Reading the interface of a minibinder and a Telluria peptide

The starting design is a helical minibinder of 94 residues that lays its fourth helix against a mostly helical site on its target, a putative modified peptide from the Telluria group.

Target sequence: MTTQPTDSLDTLLDYLASDEAFRERMLGDPVGALGSIGITLDPAQVPAVRSLPSKESIAADRDAIKQKLGGTVGMLPFFLSGKL

Starting design: SRREERNFRELKRLFRRLTDEPSSAEEEREFLRFARRNLSESQAKRLARRIIREMRRDLAREIEREGPEERRRLRVQFEMHAGYLEWLVERARQ

Predicted starting complex, target first:
Amino acid sequence: MTTQPTDSLDTLLDYLASDEAFRERMLGDPVGALGSIGITLDPAQVPAVRSLPSKESIAADRDAIKQKLGGTVGMLPFFLSGKL
Amino acid sequence: SRREERNFRELKRLFRRLTDEPSSAEEEREFLRFARRNLSESQAKRLARRIIREMRRDLAREIEREGPEERRRLRVQFEMHAGYLEWLVERARQ
């Protein structure tokens, strides 16, 4: 298993683009939130400061974000750091 | 200096391998190991900014040949790559 399944990334991005409760959970407990949709995040890689792009930005840029999250191993922890 | 230019080329090579898909945790560790062994914090930041300037210049040329949808994709990709590089350089301090 070398990449995340595309269904899981679609589920993630759907939630992040629309579901405020899921977004809040991602900020407070990213390992738990990701685990609930089948994505494993190493707790050691959770950034200390977390932020998410806006719902609108995720919707507008969905395909590009999905491609990079699925293809570059460290992109998910970086994505959660809010530096995007 | 010649040493700084060699370090720049190697840091850039290692980063390109990370952003070429698919990449692995071992490639990320290799980047971090190189930065930790060969660069001070200020050197790593300076070289990362130089890599980002090159990527921005390359982006400017690439989008000239593309339609609006591909231009958007390339811009988002650049932003994600540039942010990831800066994040990796910060992680190398640890």
């Amino acid at each position: 298993m070398t990449t995340q399944p595309t269904d899981s990334l679609d589920t993630l991005l759907d939630y992040l683009a629309s579901d405020e409760a899921f977004r809040e959970r991602m900020l407070g407990d990213p390992v738990g939130a990701l685990g609930s949709i089948g994505i494993t995040l190493d707790p050691a890689q959770v950034p200390a400061v977390r932020s998410l792009p806006s719902k609108e930005s995720i919707a507008a840029d969905r395909d590009a974000i999905k491609q990079k999250l699925g293809g570059t191993v460290g992109m998910l922890p970086f994505f959660l750091s809010g530096k995007l | 200096s010649r040493r700084e230019e060699r370090n720049f080329r190697e840091l850039k090579r290692l980063f390109r391998r990370l952003t070429d898909e698919p990449s692995s945790a071992e490639e990320e560790r290799e980047f971090l190991r190189f930065a930790r062994r060969n660069l001070s914090e200020s050197q790593a930041k300076r070289l990362a900014r130089r890599i980002i300037r090159e990527m921005r210049r390359d982006l400017a040329r690439e989008i000239e040949r593309e339609g609006p949808e591909e231009r958007r994709r390339l811009r988002v990709q650049f932003e994600m790559h540039a942010g990831y590089l800066e994040w990796l350089v910060e992680r190398a301090r640890q």

Along that helix, binder Arg72 forms a salt bridge with target Asp61, while Arg73 and Val76 rest against target Ala64. Binder Met80 and His81 meet target Lys68, and Tyr84 and Trp87 cover the patch around target Phe78. From the binder's first helix and the following loop, Thr19 and Ser23 add backbone hydrogen bonds.

All structures and binding changes here are computed, not measured. Each mutant is built on and compared with the best design so far, called the parent, and substitutions always refer to the binder.

How does R72Y/H81Q alter the way the binder recognises the target? Predicted recognition worsens sharply. In the parent, Arg72 pairs with target Asp61 and hydrogen bonds to the target backbone at Ala60, while His81 hydrogen bonds to target Lys68. The mutant cannot be placed reliably. Losing the charge pair is a plausible cause, though either substitution could be responsible.

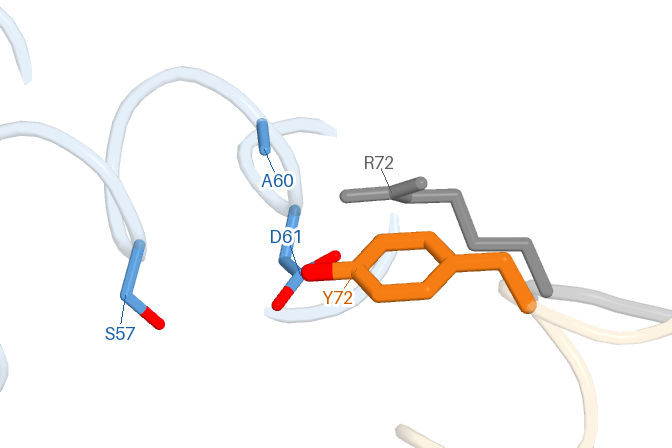
R72Y laid onto the parent's pose, with the old side chain gray, the new one orange and target Ser57, Ala60 and Asp61 blue. Throughout, dashed lines are the polar contacts of just the one model drawn; the text follows the consensus of the predictions, so the two can differ.

What does L18N/Y84R do to the strength of the complex? It is predicted to weaken it greatly. Binder Leu18 only grazes target Thr72, but Tyr84 lies across target Thr72, Gly74, Met75 and Phe78. No dependable binding mode emerges, perhaps because charged arginine suits that largely nonpolar patch poorly, although its effect is not isolated.

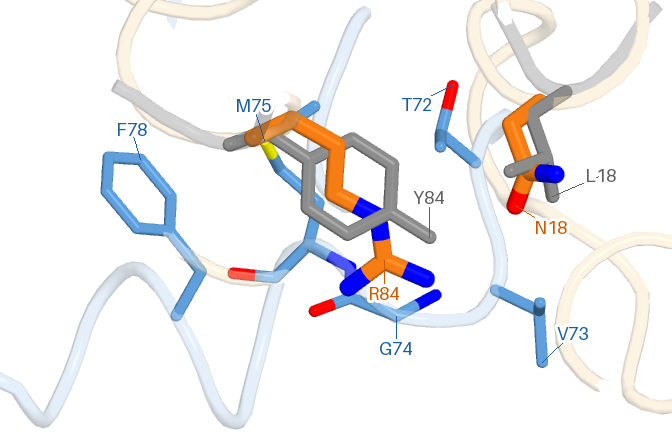
L18N/Y84R laid onto the parent's pose, near target Thr72, Met75 and Phe78.

After R73Y/M80L, how well does this binder bind? Far better than before, by prediction, and the mutant becomes the parent. Tyr73 keeps the arginine's contact with target Ala64 and adds Asp63. Leu80 stays against target Lys68 and Met75 but gives up methionine's reach to Ile65 and Leu84. Binder Glu21 also gains a hydrogen bond to target Gln67. Less flexible side chains may fit more steadily here, but the credit belongs to the pair.

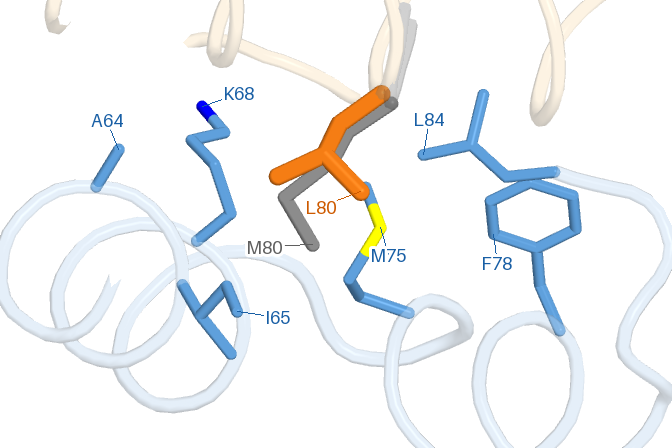
M80L among target Ile65, Lys68, Met75 and Leu84.

Is the T19V mutant a stronger binder than the parent? Yes, it is predicted to be stronger, and it is carried forward. Valine exchanges threonine's hydroxyl for a methyl group and keeps the backbone hydrogen bond to target Lys68. Meanwhile binder Glu21 loses its links to target Gln67 and Lys68, so the contacts do not explain the gain.

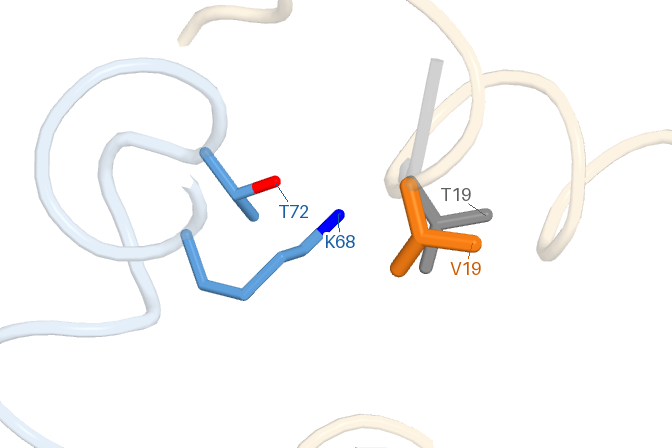
T19V beside target Lys68 and Thr72.

How would you describe the impact of W87I on binding? Strongly negative, as computed. Trp87 spans target Pro77 and Phe78, whereas isoleucine reaches only Phe78. Binder Tyr84 also loses its contact with that ring, and extra packing by binder Leu80 does not compensate. The broad tryptophan ring seems to cover this surface in a way a small branched side chain cannot.

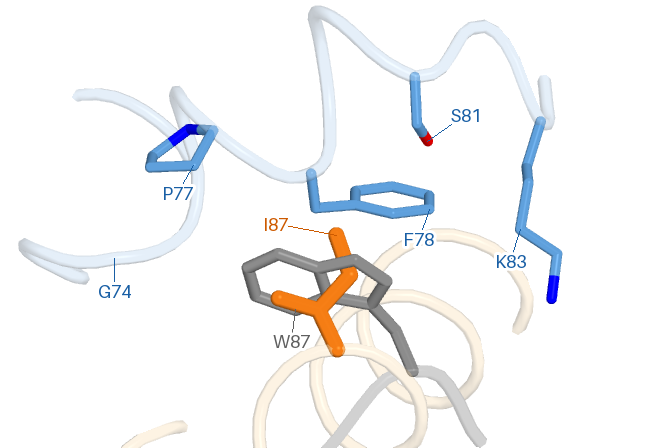
W87I beside target Pro77 and Phe78.

How does S24L alter recognition of the target? Modelled recognition becomes much worse. Ser24, in the binder loop, only brushes target Val73, yet leucine leaves the complex without a trustworthy arrangement. So light a contact explains little, though the loop may have trouble accommodating a bulky nonpolar residue.

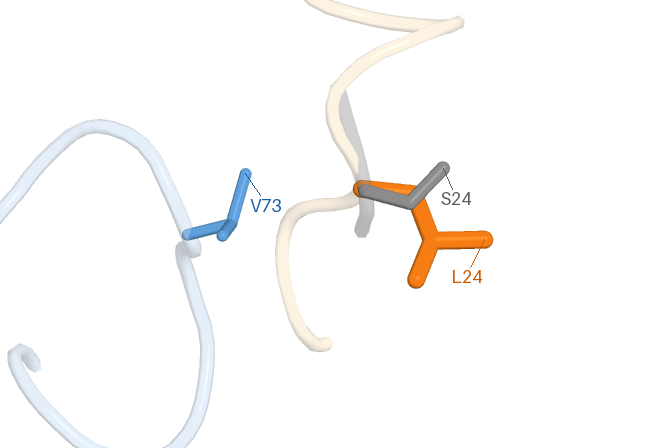
S24L laid onto the parent's pose, near target Val73.

What does V76F/W87F do to the strength of the complex? It weakens it considerably in the prediction. Phe76 keeps valine's contacts with target Asp61 and Ala64 and adds Ile65, while Phe87 keeps target Pro77 and Phe78 and adds Ser81. Binder Tyr73 even gains a hydrogen bond to target Gln67. These additions leave the loss unexplained, and show that touching more of the target need not mean fitting it better.

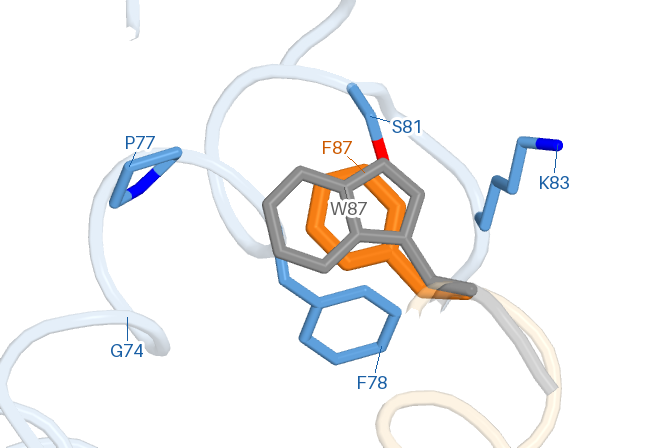
W87F beside target Pro77, Phe78 and Ser81.

After Y73W, how well does this binder bind? It is expected to bind far less well. Tyr73 sits against target Asp63 and Ala64, and with tryptophan the binder's placement becomes uncertain. Being aromatic is apparently not enough, and the larger ring may be too wide for this spot.

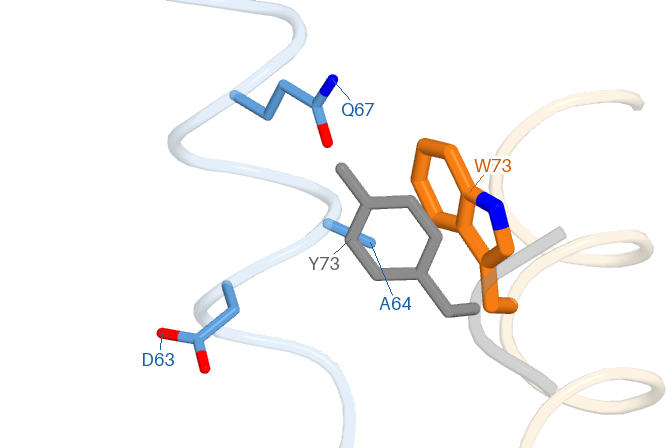
Y73W beside target Asp63, Ala64 and Gln67.

Is the Q77V/H81D mutant a stronger binder than the parent? Yes, it is computed to be stronger, and it takes over as parent. In the fourth helix, Gln77 hardly meets the target, whereas Val77 packs against target Ala64 and Lys68. Asp81 replaces histidine's hydrogen bond to that lysine with a salt bridge, and binder Trp87 gains contact with target Lys83. Lysine has a nonpolar stem and a charged tip, so the substitutions may together satisfy both parts.

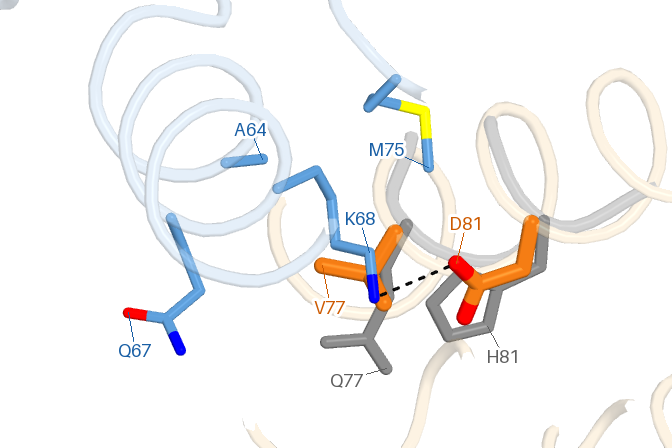
Q77V/H81D beside target Ala64, Gln67 and Lys68.

How would you describe the impact of Y84Q/W87L on binding? The predicted impact is heavily negative. Both parent rings lie on target Phe78, and without them the binder shifts. Gln84 hydrogen bonds to target Lys68, and Leu87 settles on target Val73 and Met75. New hydrogen bonds form to target Thr72, but binder Leu18, Val19 and Ser23 lose their backbone bonds. The rings probably help hold the binder in register.

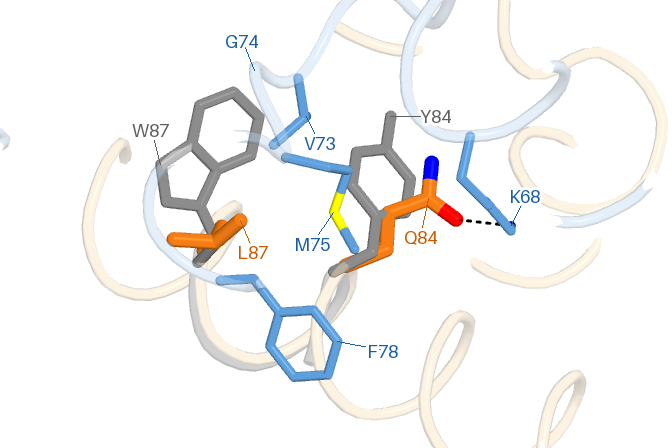
Y84Q/W87L with the parent laid onto the new pose, near target Lys68, Val73, Met75 and Phe78.

How does L18I alter the way the binder recognises the target? Predicted recognition is essentially unchanged, and the parent stays. Both residues hydrogen bond from the first helix to target Thr72 through the backbone, an interaction that need not depend on where the side chain branches.

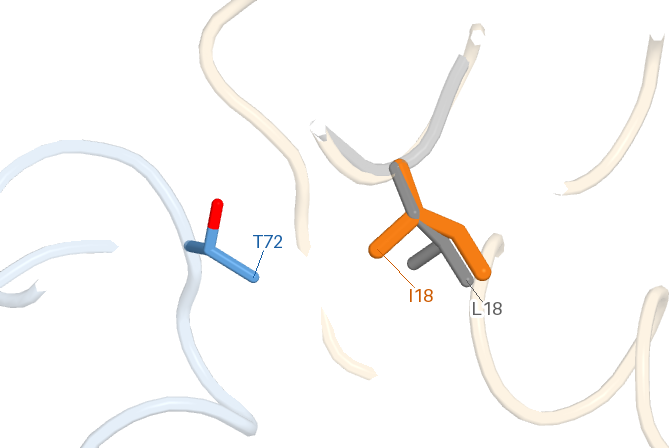
L18I beside target Thr72.

What does V19T/P22A do to the strength of the complex? Nothing notable is predicted, so neither substitution is kept. Thr19 preserves the backbone bond to target Lys68, Ala22 skims target Gly71 as proline does, and binder Ser23 gains a hydrogen bond to the backbone of target Val73. Valine's earlier advantage may depend on context, or Ala22 may offset its removal.

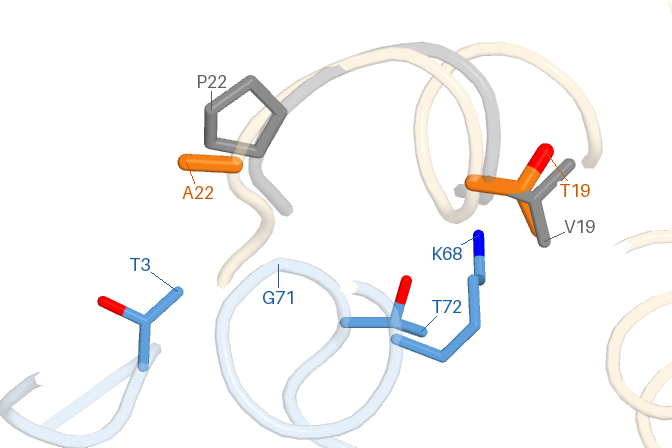
V19T/P22A near target Thr3, Lys68, Gly71 and Thr72.

After E28N, how well does this binder bind? Less well, according to the prediction. Glu28, in the second helix, lies at the fringe near target Gln45 and Gly74, and Asn28 merely grazes target Val73. The contacts offer no clear cause, though asparagine generally supports a helix less well than glutamate.

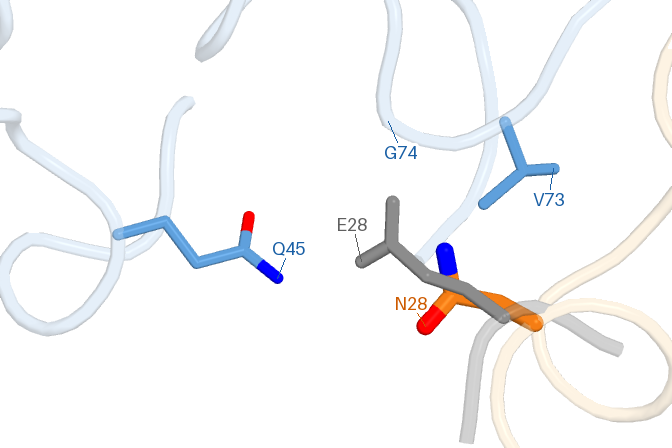
E28N near target Gln45, Val73 and Gly74.

Is the S24P/G83L mutant a stronger binder than the parent? No, it is modelled as weaker. Pro24, like serine, makes only glancing contact with target Val73, while Leu83 packs against target Phe78, which glycine scarcely reaches. Proline may constrain the loop or leucine may crowd the aromatic patch, and this mutant cannot tell the two apart.

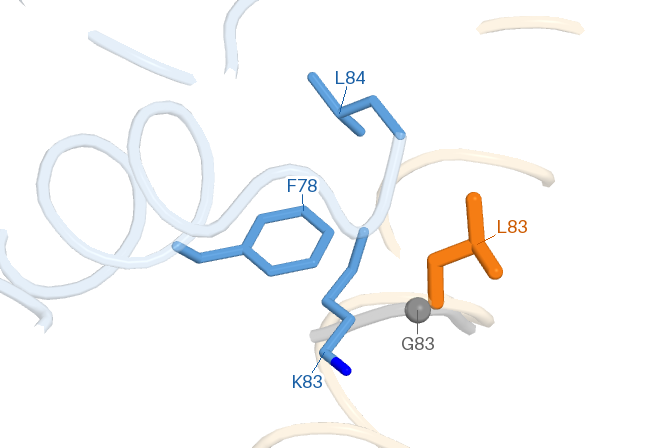
G83L beside target Phe78, Lys83 and Leu84.

How would you describe the impact of A25I/Y73M on binding? It is expected to be negative. Position 25, in the binder's second helix, remains peripheral near target Val73. Met73 keeps tyrosine's contacts with target Asp63 and Ala64 and adds Gln67. A flexible chain may serve less well than the tyrosine ring, but Ile25 could equally be the cause.

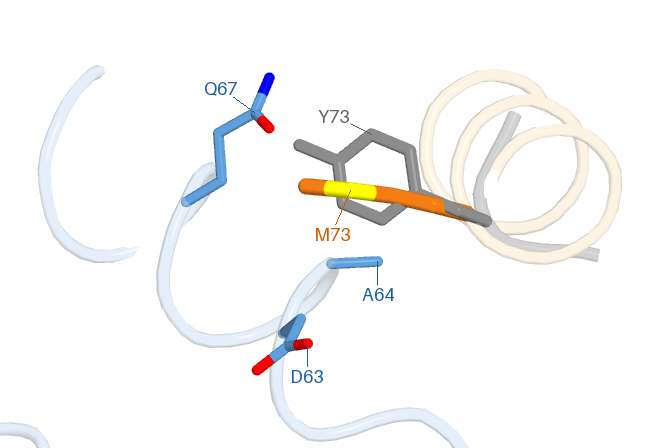
Y73M beside target Asp63, Ala64 and Gln67.

How does V76L/W87F alter recognition of the target? Computed recognition worsens. Leu76 meets target Asp61 and Ala64 just as valine does, while Phe87 holds target Pro77 and Phe78 but loses Lys83. This fits a preference for the larger ring at binder position 87, although phenylalanine there comes each time with a substitution at 76.

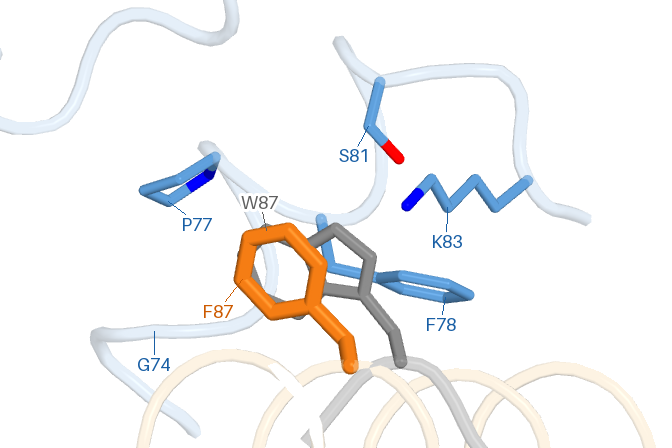
W87F near target Pro77, Phe78 and Lys83.

What does E21K/D81Y do to the strength of the complex? It is predicted to weaken it severely. In the parent, loop residue Glu21 skims target Gly71, and Asp81 pairs with target Lys68. The mutant has no reliable placement. Removing both acids and adding a lysine plausibly makes this face less welcoming to the positive charge of target Lys68.

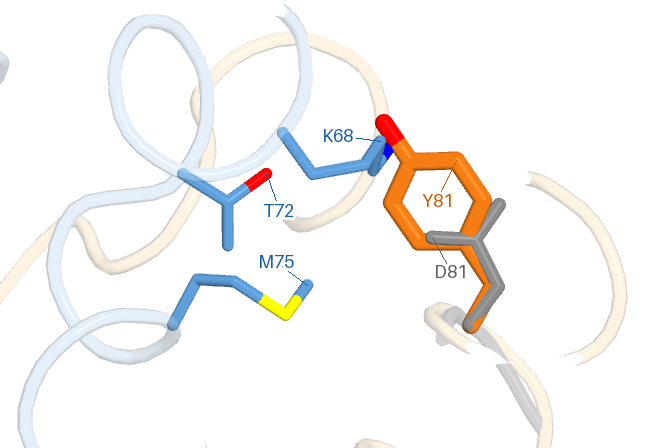
D81Y laid onto the parent's pose, near target Lys68, Thr72 and Met75.

After L18A/E28P, how well does this binder bind? Less well than before, as modelled. The backbone bond from binder position 18 moves from target Thr72 to Val73, and Pro28, unlike the peripheral glutamate, presses against that valine. Binder Val19 switches from target Lys68 to Thr72, and Ser23 loses its bond with target Gly71. Proline may disturb the second helix and displace this network, though Ala18 may contribute.

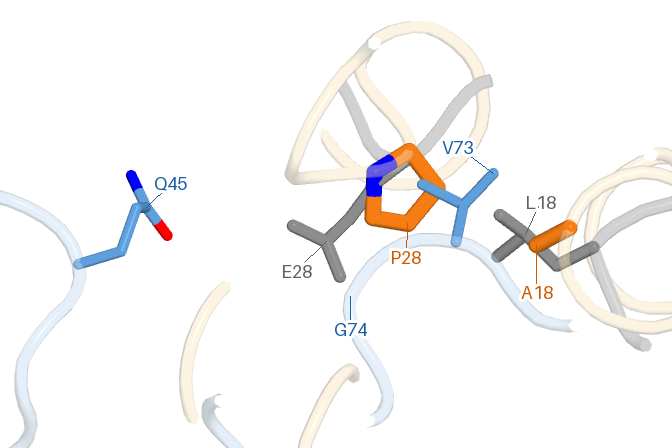
L18A/E28P near target Gln45, Val73 and Gly74.

Is the S23D/L80N mutant a stronger binder than the parent? No, it is predicted to be far weaker, with no convincing bound arrangement. In the parent, Ser23 bonds backbone to backbone with target Gly71, and Leu80 nestles against target Ile65 and Lys68. A polar amide probably suits that packing site badly, and a new charge may also unsettle the loop.

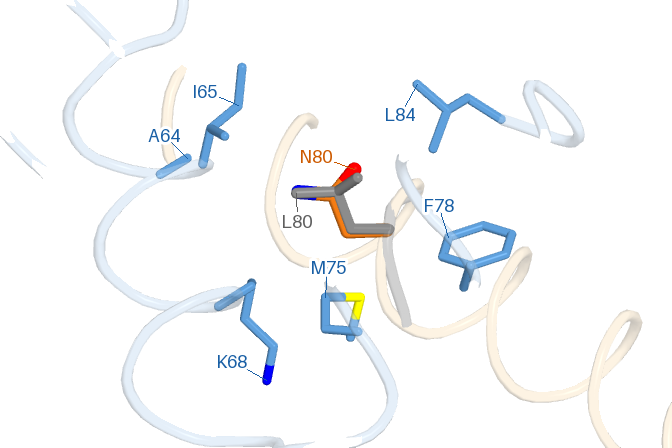
L80N laid onto the parent's pose, near target Ile65, Lys68 and Met75.

The best design overall carries T19V/R73Y/Q77V/M80L/H81D. It is predicted to bind far better than the starting design, and its interface is modelled with confidence.

Final design: SRREERNFRELKRLFRRLVDEPSSAEEEREFLRFARRNLSESQAKRLARRIIREMRRDLAREIEREGPEERRYLRVVFELDAGYLEWLVERARQ

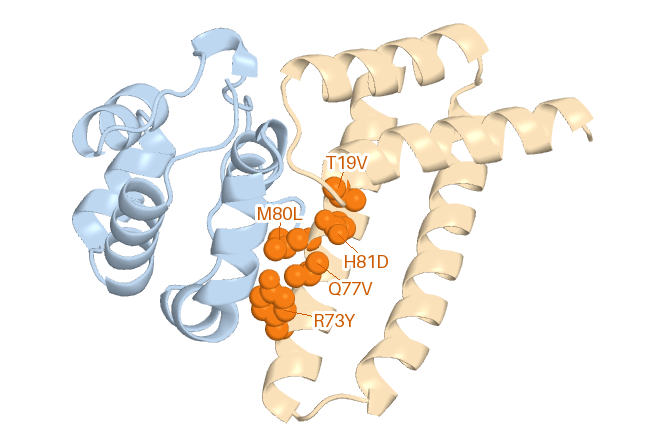
The whole final complex, with the target pale blue, the binder pale orange and side chains that differ from the start as orange spheres.

The predictions favor a binder whose fourth helix carries the interface. At one end, they favor Arg72 opposite target Asp61, and tyrosine at 73 against target Asp63 and Ala64. In the middle, compact nonpolar side chains at binder positions 76, 77 and 80 cover target Ala64, Ile65 and Lys68, while an acid at 81 answers the lysine's charge. At the other end, binder Tyr84 and Trp87 spread broad rings over target Met75, Pro77 and Phe78. Single substitutions support Tyr73 and Trp87, whereas the other preferences along this helix are inferred from pairs.

The predictions also favor keeping the backbone hydrogen bonds from binder positions 18, 19 and 23 to target Thr72, Lys68 and Gly71, with conservative changes tolerated at 18 and 19. In the binder, they argue against leucine at 24, asparagine at 28, tryptophan at 73 and isoleucine at 87. More tentatively, they discourage enlarging Val76, making position 80 polar, replacing Tyr84 or giving up the salt bridges to target Asp61 and Lys68.